Designing a minibinder against a Nocardia DUF222 protein

The target was a DUF222 domain-containing protein from Nocardia; the sequence used may represent just one domain of it.

Target sequence: MSDGEVDSGEAHEQYLRAFRHPAVSRDQLRDLLDAVNAFLDTITPKEGEFVPHGGWAPESTAMAFQIGRAVEQVLSEREDADRELVRRRDIRDRLVAALDAVLDCLRTLPELAEAEVKLGTICVNEGYQVYEDGSVRTTPAQEAGADAGLLELRRVELDEQMTAAVAARAALMDDTTDLIRERLGVGDVGIPWVILAATQGGLDVSEPFEFAAEHLPDCELRDLMVQLVTDIELARTLEERVG

Starting binder, 72 residues: MLTREERLERVAEEYVEEMIEDFGLSEDYVVDVLGDQIRIELDGEVYLLRASDEEEVESVMRDIRDYIEENR

Predicted structure:
Amino acid sequence: MSDGEVDSGEAHEQYLRAFRHPAVSRDQLRDLLDAVNAFLDTITPKEGEFVPHGGWAPESTAMAFQIGRAVEQVLSEREDADRELVRRRDIRDRLVAALDAVLDCLRTLPELAEAEVKLGTICVNEGYQVYEDGSVRTTPAQEAGADAGLLELRRVELDEQMTAAVAARAALMDDTTDLIRERLGVGDVGIPWVILAATQGGLDVSEPFEFAAEHLPDCELRDLMVQLVTDIELARTLEERVG
Amino acid sequence: MLTREERLERVAEEYVEEMIEDFGLSEDYVVDVLGDQIRIELDGEVYLLRASDEEEVESVMRDIRDYIEENR
Repeated sequence: MSDGEVDSGEAHEQYLRAFRHPAVSRDQLRDLLDAVNAFLDTITPKEGEFVPHGGWAPESTAMAFQIGRAVEQVLSEREDADRELVRRRDIRDRLVAALDAVLDCLRTLPELAEAEVKLGTICVNEGYQVYEDGSVRTTPAQEAGADAGLLELRRVELDEQMTAAVAARAALMDDTTDLIRERLGVGDVGIPWVILAATQGGLDVSEPFEFAAEHLPDCELRDLMVQLVTDIELARTLEERVG
Repeated sequence: MLTREERLERVAEEYVEEMIEDFGLSEDYVVDVLGDQIRIELDGEVYLLRASDEEEVESVMRDIRDYIEENR
């Protein structure tokens, strides 16, 4: 720093601190910048020209530029902050919508599973054999009996219903898995914090996710439910420690 | 990517640094840009100029160079 002179960087930082104060509005900053530009416009030469010394005190011109640059920087910072808030809100809204869609799927899965079991029980009670893919076959005893033709007509009917029921549940499980993987994501997004915020906003995901994690068969969807439950509990624990 | 003001500032600074070397001026300088207005402190003097693009900054800086050379 030269003798007796204020460092221009130091003055600039002082203006930045003042203008960053939350009580200073964007409109006030805009008005100040307009005033600085109006002043400078009266002393700066026409486009393509220069003025040595300008006939103005060097300190007043330095102050005007320092104030103007600081105002411009703070306005830019506030615009960036506003864009970040909108971005965060958009992300949260998308995650809440995805969570709501997952909850709808999880409410439907037990209904499909119950329908599948009910049909399977009907098939077995009528003497048929049911396979894992939902296909229904006659037994040798049925094929040897006097009613084999009627039993085959019934088999076709049950086979159609049972394979459709198995396929519907499998498709919903796949769709739910896809929703979680594609829309909820893992990594850079603060999923546990968003899930906790959604819960506070009226989407109670804890009980449905815990129920799914406990009762689903060993599959990818079950593993995802376990992970989500774990992530929610971690986020809740971290929030309690911070306050 | 540089803003328009940052691009104007950079061009002016390149000329100032060249003039310092060529004329043996004080290495302490200031270049401030606000919109199309530029304030330069060089070798104890203040220059105010208006330029809206890099080509105009170059033109005015050459004029300033000529002025400094004539008054050495």

The site centred on a target strand, G48 to P52, which offered backbone hydrogen bonds and the nonpolar side chains F50 and P52. The loop leading into it held T44 and the acidic E47, and H53 followed it. Neighbouring target helices contributed L40, D41, I43, F65 and R69. The binder paired its third strand with the target strand, laid its second helix over F50 and P52, and met the target helices with its first two strands.

Mutations were made one at a time on the best design so far, called the parent. Every structure and every effect on binding described here was a computer prediction, not a measurement.

1. R50E ranked far worse than the parent. The binder's R50, on the third strand, had formed a salt bridge with target D41 and hydrogen bonds to the backbone of T44 and P45, while its own backbone paired with G48 and E49. With glutamate there, the binder could not be placed reliably. Putting a negative charge between target D41 and E47 probably turned attraction into repulsion. Arginine was kept.

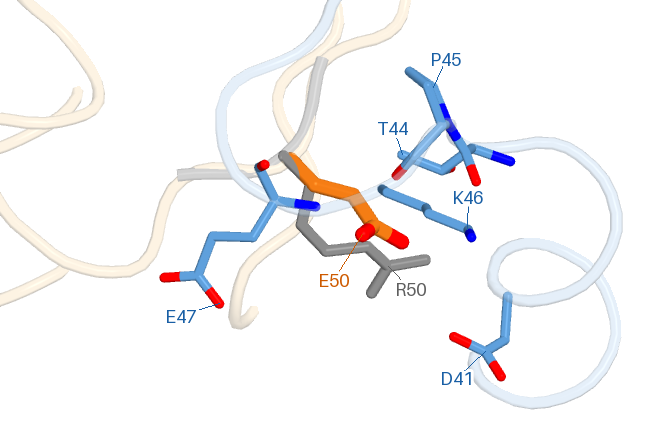
R50E laid onto the parent's pose near target D41, T44, P45 and E47, with the old side chain gray, the new one orange and target residues blue. The close-ups each come from a single predicted structure, whose polar contacts are dashed; the discussion ignores those that don't recur across predictions.

2. Y47F ranked better and was carried forward. Both rings rested against target F50 and P52 from the third strand, so removing the hydroxyl may simply have suited this nonpolar patch. Elsewhere, binder L48 gained contact with target F65, binder R39 lost its hydrogen bonds to target P58 and T61, and binder V46 lost contact with P58. The contacts alone did not settle why the variant improved.

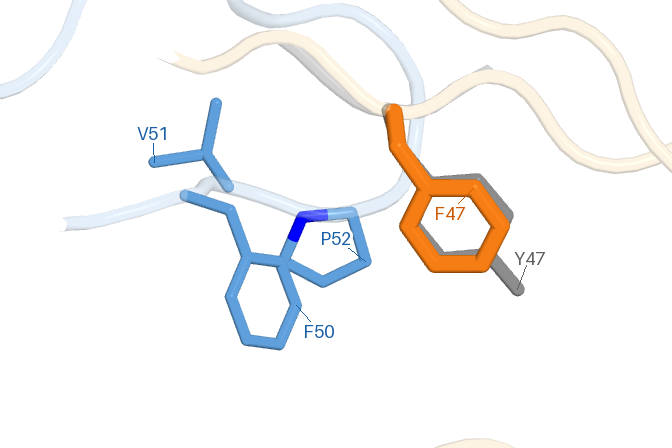
Y47F beside target F50, V51 and P52.

3. With V60N, the design ranked far worse. Valine on the binder's second helix had fitted against target G48 and F50, whereas asparagine only grazed G48. Binder L48 also lost its packing with target T61 and F65. A polar amide is costly to bury without hydrogen-bond partners, which probably made it a poor neighbour for F50. Valine stayed.

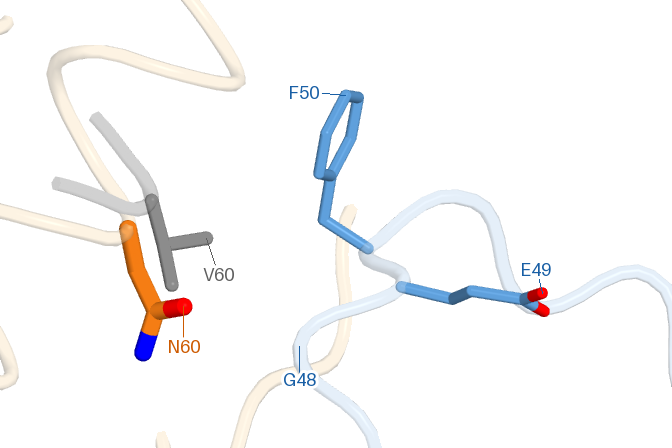
V60N next to target G48, E49 and F50.

4. L49Y ranked worse and was dropped. Leucine and tyrosine both touched target F50 from the third strand, but in the variant the adjacent binder R50 no longer lay against target K46 and E47. The larger ring may have disturbed the fit along that loop.

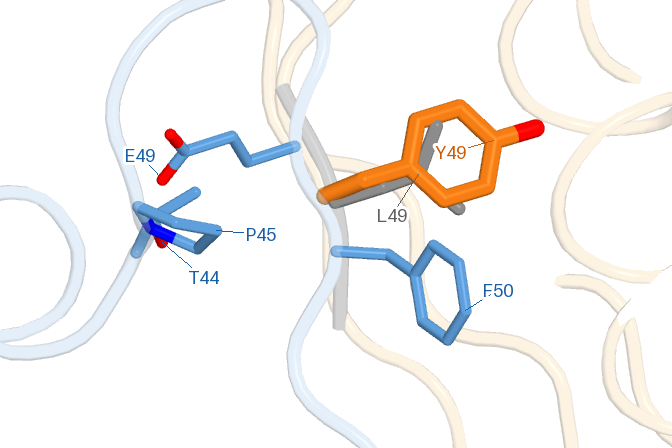
L49Y with target T44, P45, E49 and F50.

5. The mutation V60I gave a worse rank and was not kept. Isoleucine preserved the contacts with target G48 and F50, but a backbone hydrogen bond between binder S52 and target E47 disappeared. Together with the asparagine variant, this suggested that position 60 was sensitive to size as well as polarity, with little room for an extra carbon.

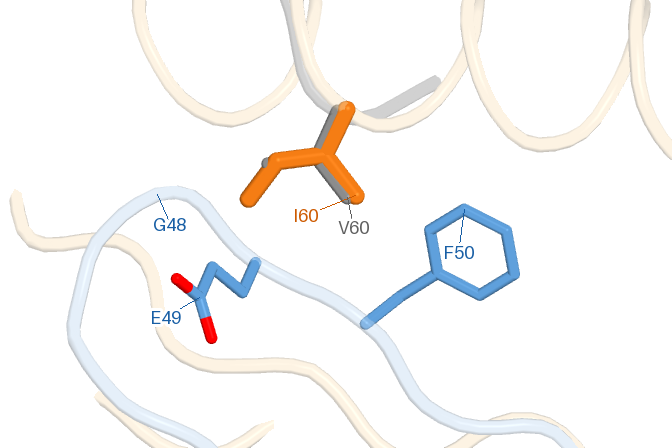
V60I beside target G48, E49 and F50.

6. S52D ranked worse, so serine remained. From a binder loop, S52 had been hydrogen-bonded to target E47. Aspartate still touched E47 but gave up that bonding and brought a like charge close. A serine hydroxyl can donate a hydrogen bond to a carboxylate, while a second carboxylate repels it, which likely accounted for the result.

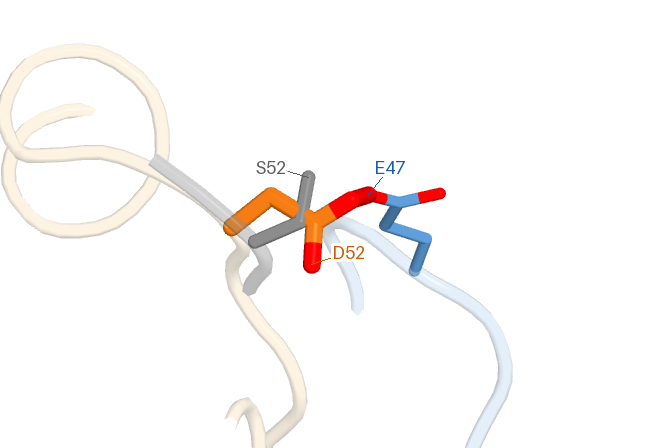
S52D and target E47.

7. The E45G variant ranked worse and was set aside. In the parent, this third-strand glutamate only brushed target P52 and H53, and glycine made no lasting contact. Binder L48 also lost contact with target T61, and binder S52 its backbone hydrogen bond with target E47. With so little direct contact at stake, the cost may have come from glycine's flexibility, which tends to destabilize strands.

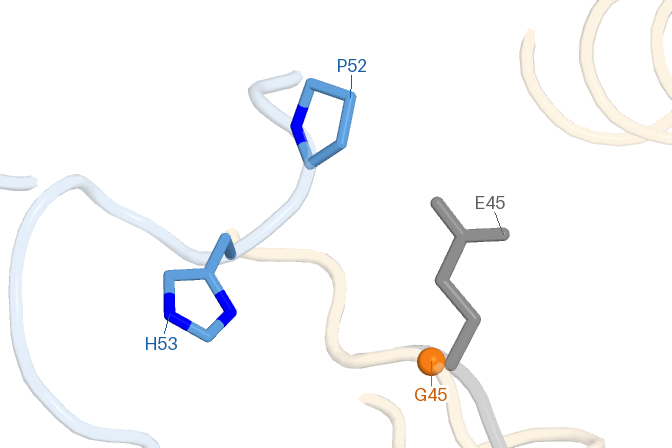
E45G near target P52 and H53.

8. Y67L ranked worse than the parent, which kept its tyrosine. That ring, on the second helix, had spanned target F50 and P52, but leucine reached only F50. Binder F47 lost its contact with P52 too. Aromatic rings stack well against proline, and uncovering P52 was the likely cost.

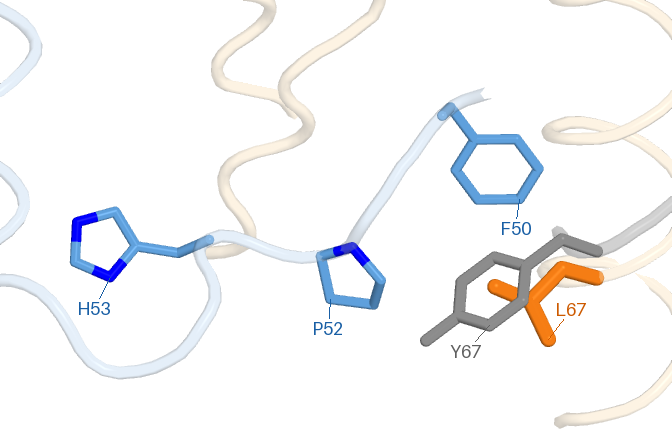
Y67L with target F50, P52 and H53.

9. F47A led to a worse rank and was discarded. Where phenylalanine had covered target F50 and P52, alanine scarcely reached F50, V51 or P52, so a methyl group was apparently too small. Binder R39 regained its hydrogen bonds to target P58 and T61, as it had in the previous two variants, without rescuing any of them.

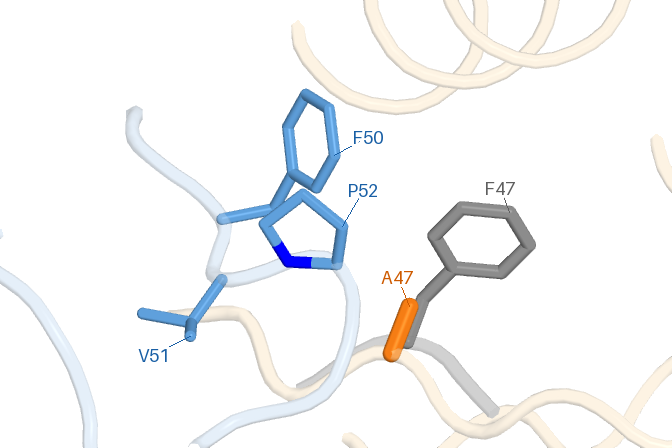
F47A beside target F50, V51 and P52.

10. Q37K ranked better and joined Y47F in the parent. Glutamine on the binder's second strand had lain against target L40, T44 and F65 and hydrogen-bonded to T44. Lysine kept that packing and traded the T44 hydrogen bond for one to target N37 and a salt bridge with target D41. It probably suited this spot because its hydrocarbon stem could cover nonpolar surface while its charged tip reached the acid. Binder E45 also gained contacts with target H53.

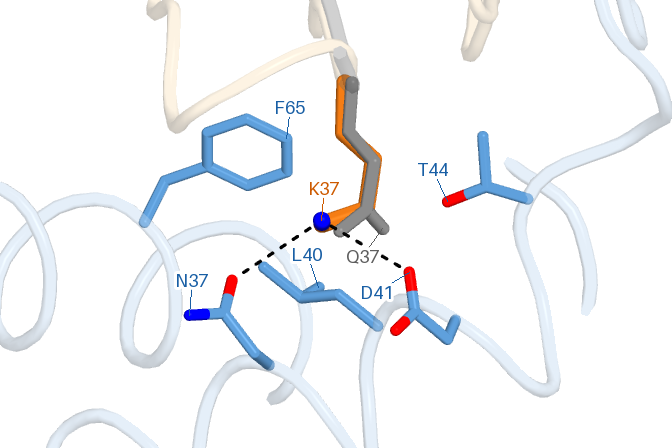
Q37K among target N37, L40, D41, T44 and F65.

11. V46L left the rank about the same and was not adopted. Valine on the third strand had touched target G54 and paired through its backbone with H53 and G54. Leucine kept the H53 pairing and touched target P58 instead of G54. Backbone pairing does not demand one particular side chain, and the exchanged contacts seemed to balance.

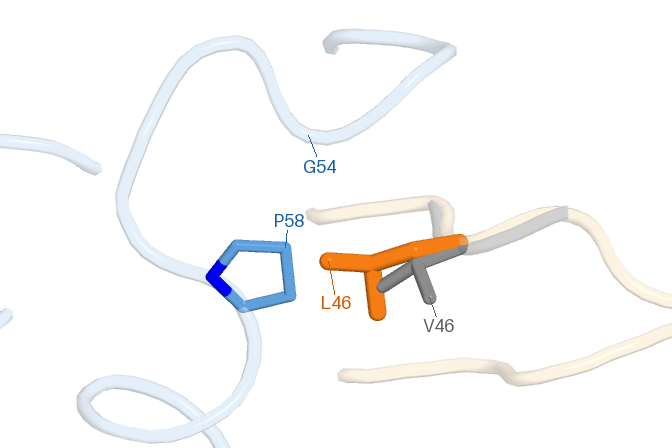
V46L near target G54 and P58.

12. E56I ranked about level with the parent, which stayed as it was. Glutamate on the second helix had touched target E47 despite their like charges. Isoleucine kept the contact and removed the charge, with no evident benefit. The repulsion may have been weak, perhaps because water screened it.

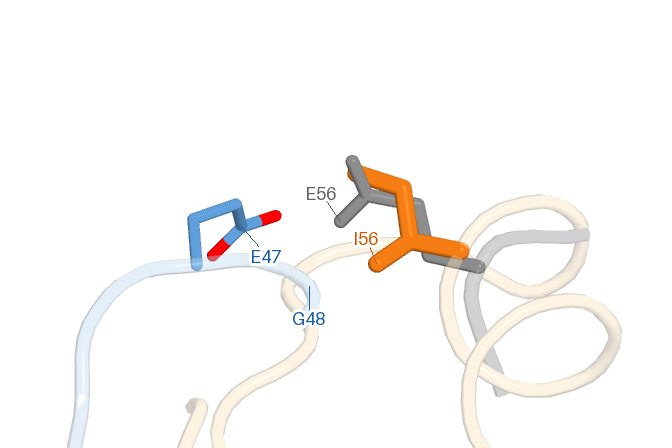
E56I next to target E47 and G48.

13. With L2E, the rank was essentially unchanged, and leucine was retained. Neither side chain made a lasting target contact from this loop at the binder's N terminus, which was consistent with a large chemical change having little effect.

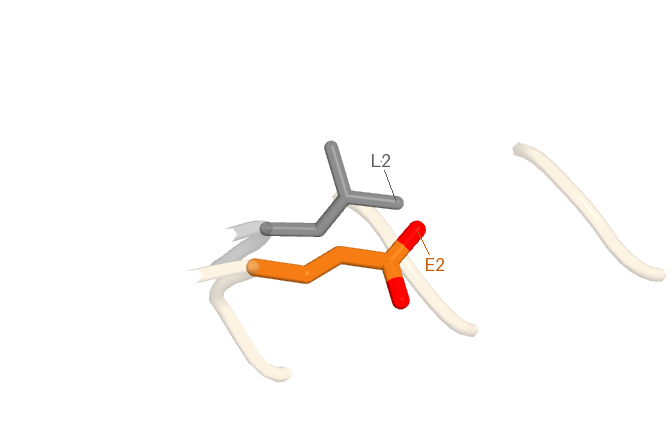
L2E, with no target residue close enough to be drawn.

14. A51R ranked far worse and was rejected. Alanine, in the loop just after binder R50, had only skimmed target E47. Arginine lay against target E47 and G48 and hydrogen-bonded to the backbone of E49, but at the other end of the third strand binder E45 lost its hydrogen bonds to target H53. The bulky side chain may have strained the loop or shifted the strand, although the contacts did not explain the size of the drop.

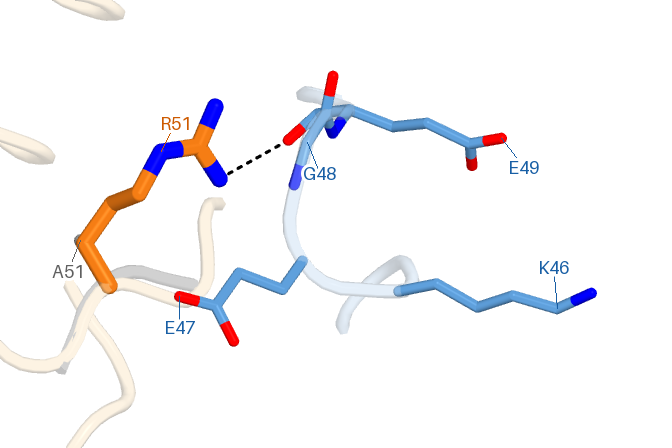
A51R with target K46, E47, G48 and E49.

15. F47I ranked about the same, and phenylalanine stayed. Isoleucine held on to target F50 but not P52, while binder E45 lost its hydrogen bonds to target H53 and binder V46 its packing with target G54. Read alongside the tyrosine and alanine results, this suggested that position 47 needed a sizeable, fully nonpolar side chain, though not necessarily a ring.

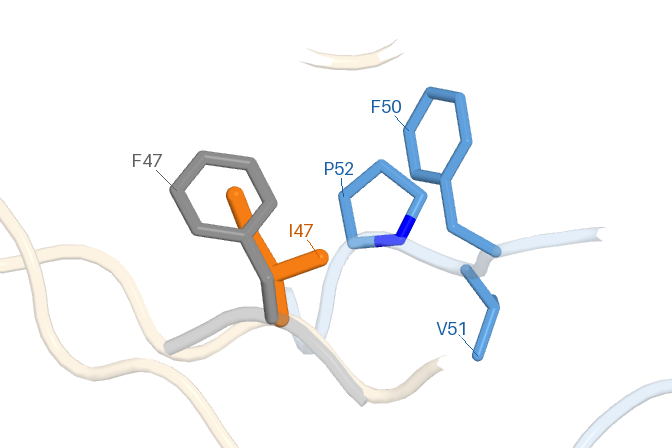
F47I beside target F50, V51 and P52.

16. D28L made no appreciable difference to the rank and was not carried forward. This binder loop position had no persistent target contact as either aspartate or leucine, so the added nonpolar surface presumably had nothing to act on.

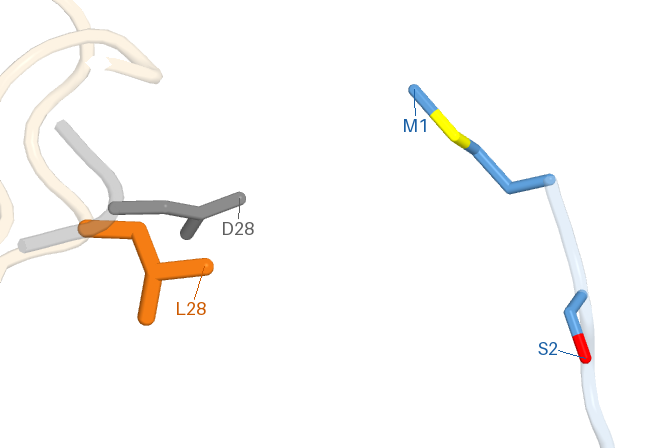
D28L with target M1 and S2.

17. The E56D variant roughly tied with the parent, which kept glutamate. The shorter aspartate no longer rested against target E47, though its like charge remained nearby. Isoleucine had removed the charge and aspartate the packing, and neither moved the rank, so position 56 appeared to contribute little.

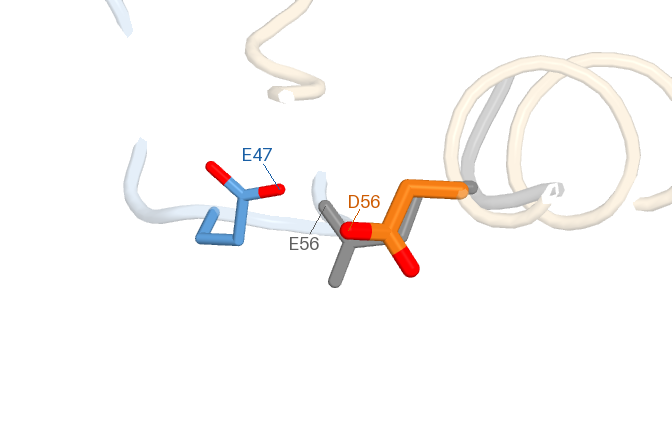
E56D and target E47.

The best design overall was Q37K/Y47F. It ranked far better than the starting binder, and its interface was predicted with confidence.

Final sequence: MLTREERLERVAEEYVEEMIEDFGLSEDYVVDVLGDKIRIELDGEVFLLRASDEEEVESVMRDIRDYIEENR

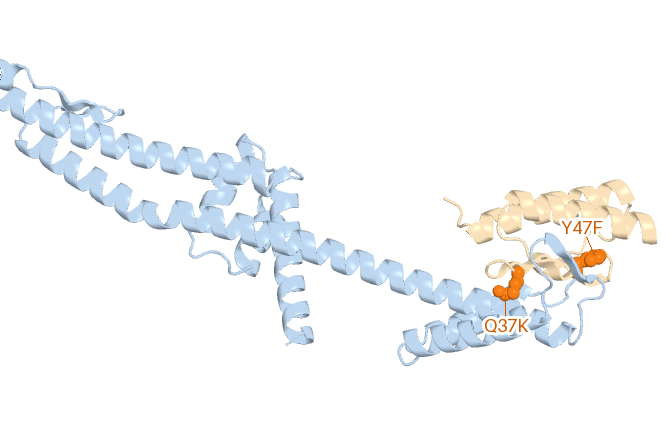
The whole final complex, with the target pale blue, the binder pale orange and the side chains changed by Q37K/Y47F as orange spheres.

Against this target, the predictions favored a binder whose third strand paired with the target backbone from G48 to G54, through binder V46, L48 and R50. They also favored positive charge facing target D41. Binder K37 and R50 both supplied it, on long side chains that packed against the surrounding surface as well. Beside target E47, the preferred binder loop had a small residue at 51 and a neutral hydrogen-bond donor, serine, at 52.

Around target F50 and P52, the predictions favored a closely fitted, largely nonpolar cluster on the binder: phenylalanine or isoleucine at 47, leucine at 49, valine at 60 and the long aromatic reach of tyrosine at 67. Binder D32, L34 and R39 covered the target helix bearing F65 and R69 in the model, but were never mutated, so their preferences remained unknown.

The changes to avoid, by these predictions, were an acid at binder position 50 or 52, added bulk at 49, 51 or 60, a polar side chain at 60, glycine at 45, and trimming 47 to alanine or 67 to leucine. Binder positions 2, 28, 46 and 56 tolerated the substitutions tried, with no gain in predicted binding.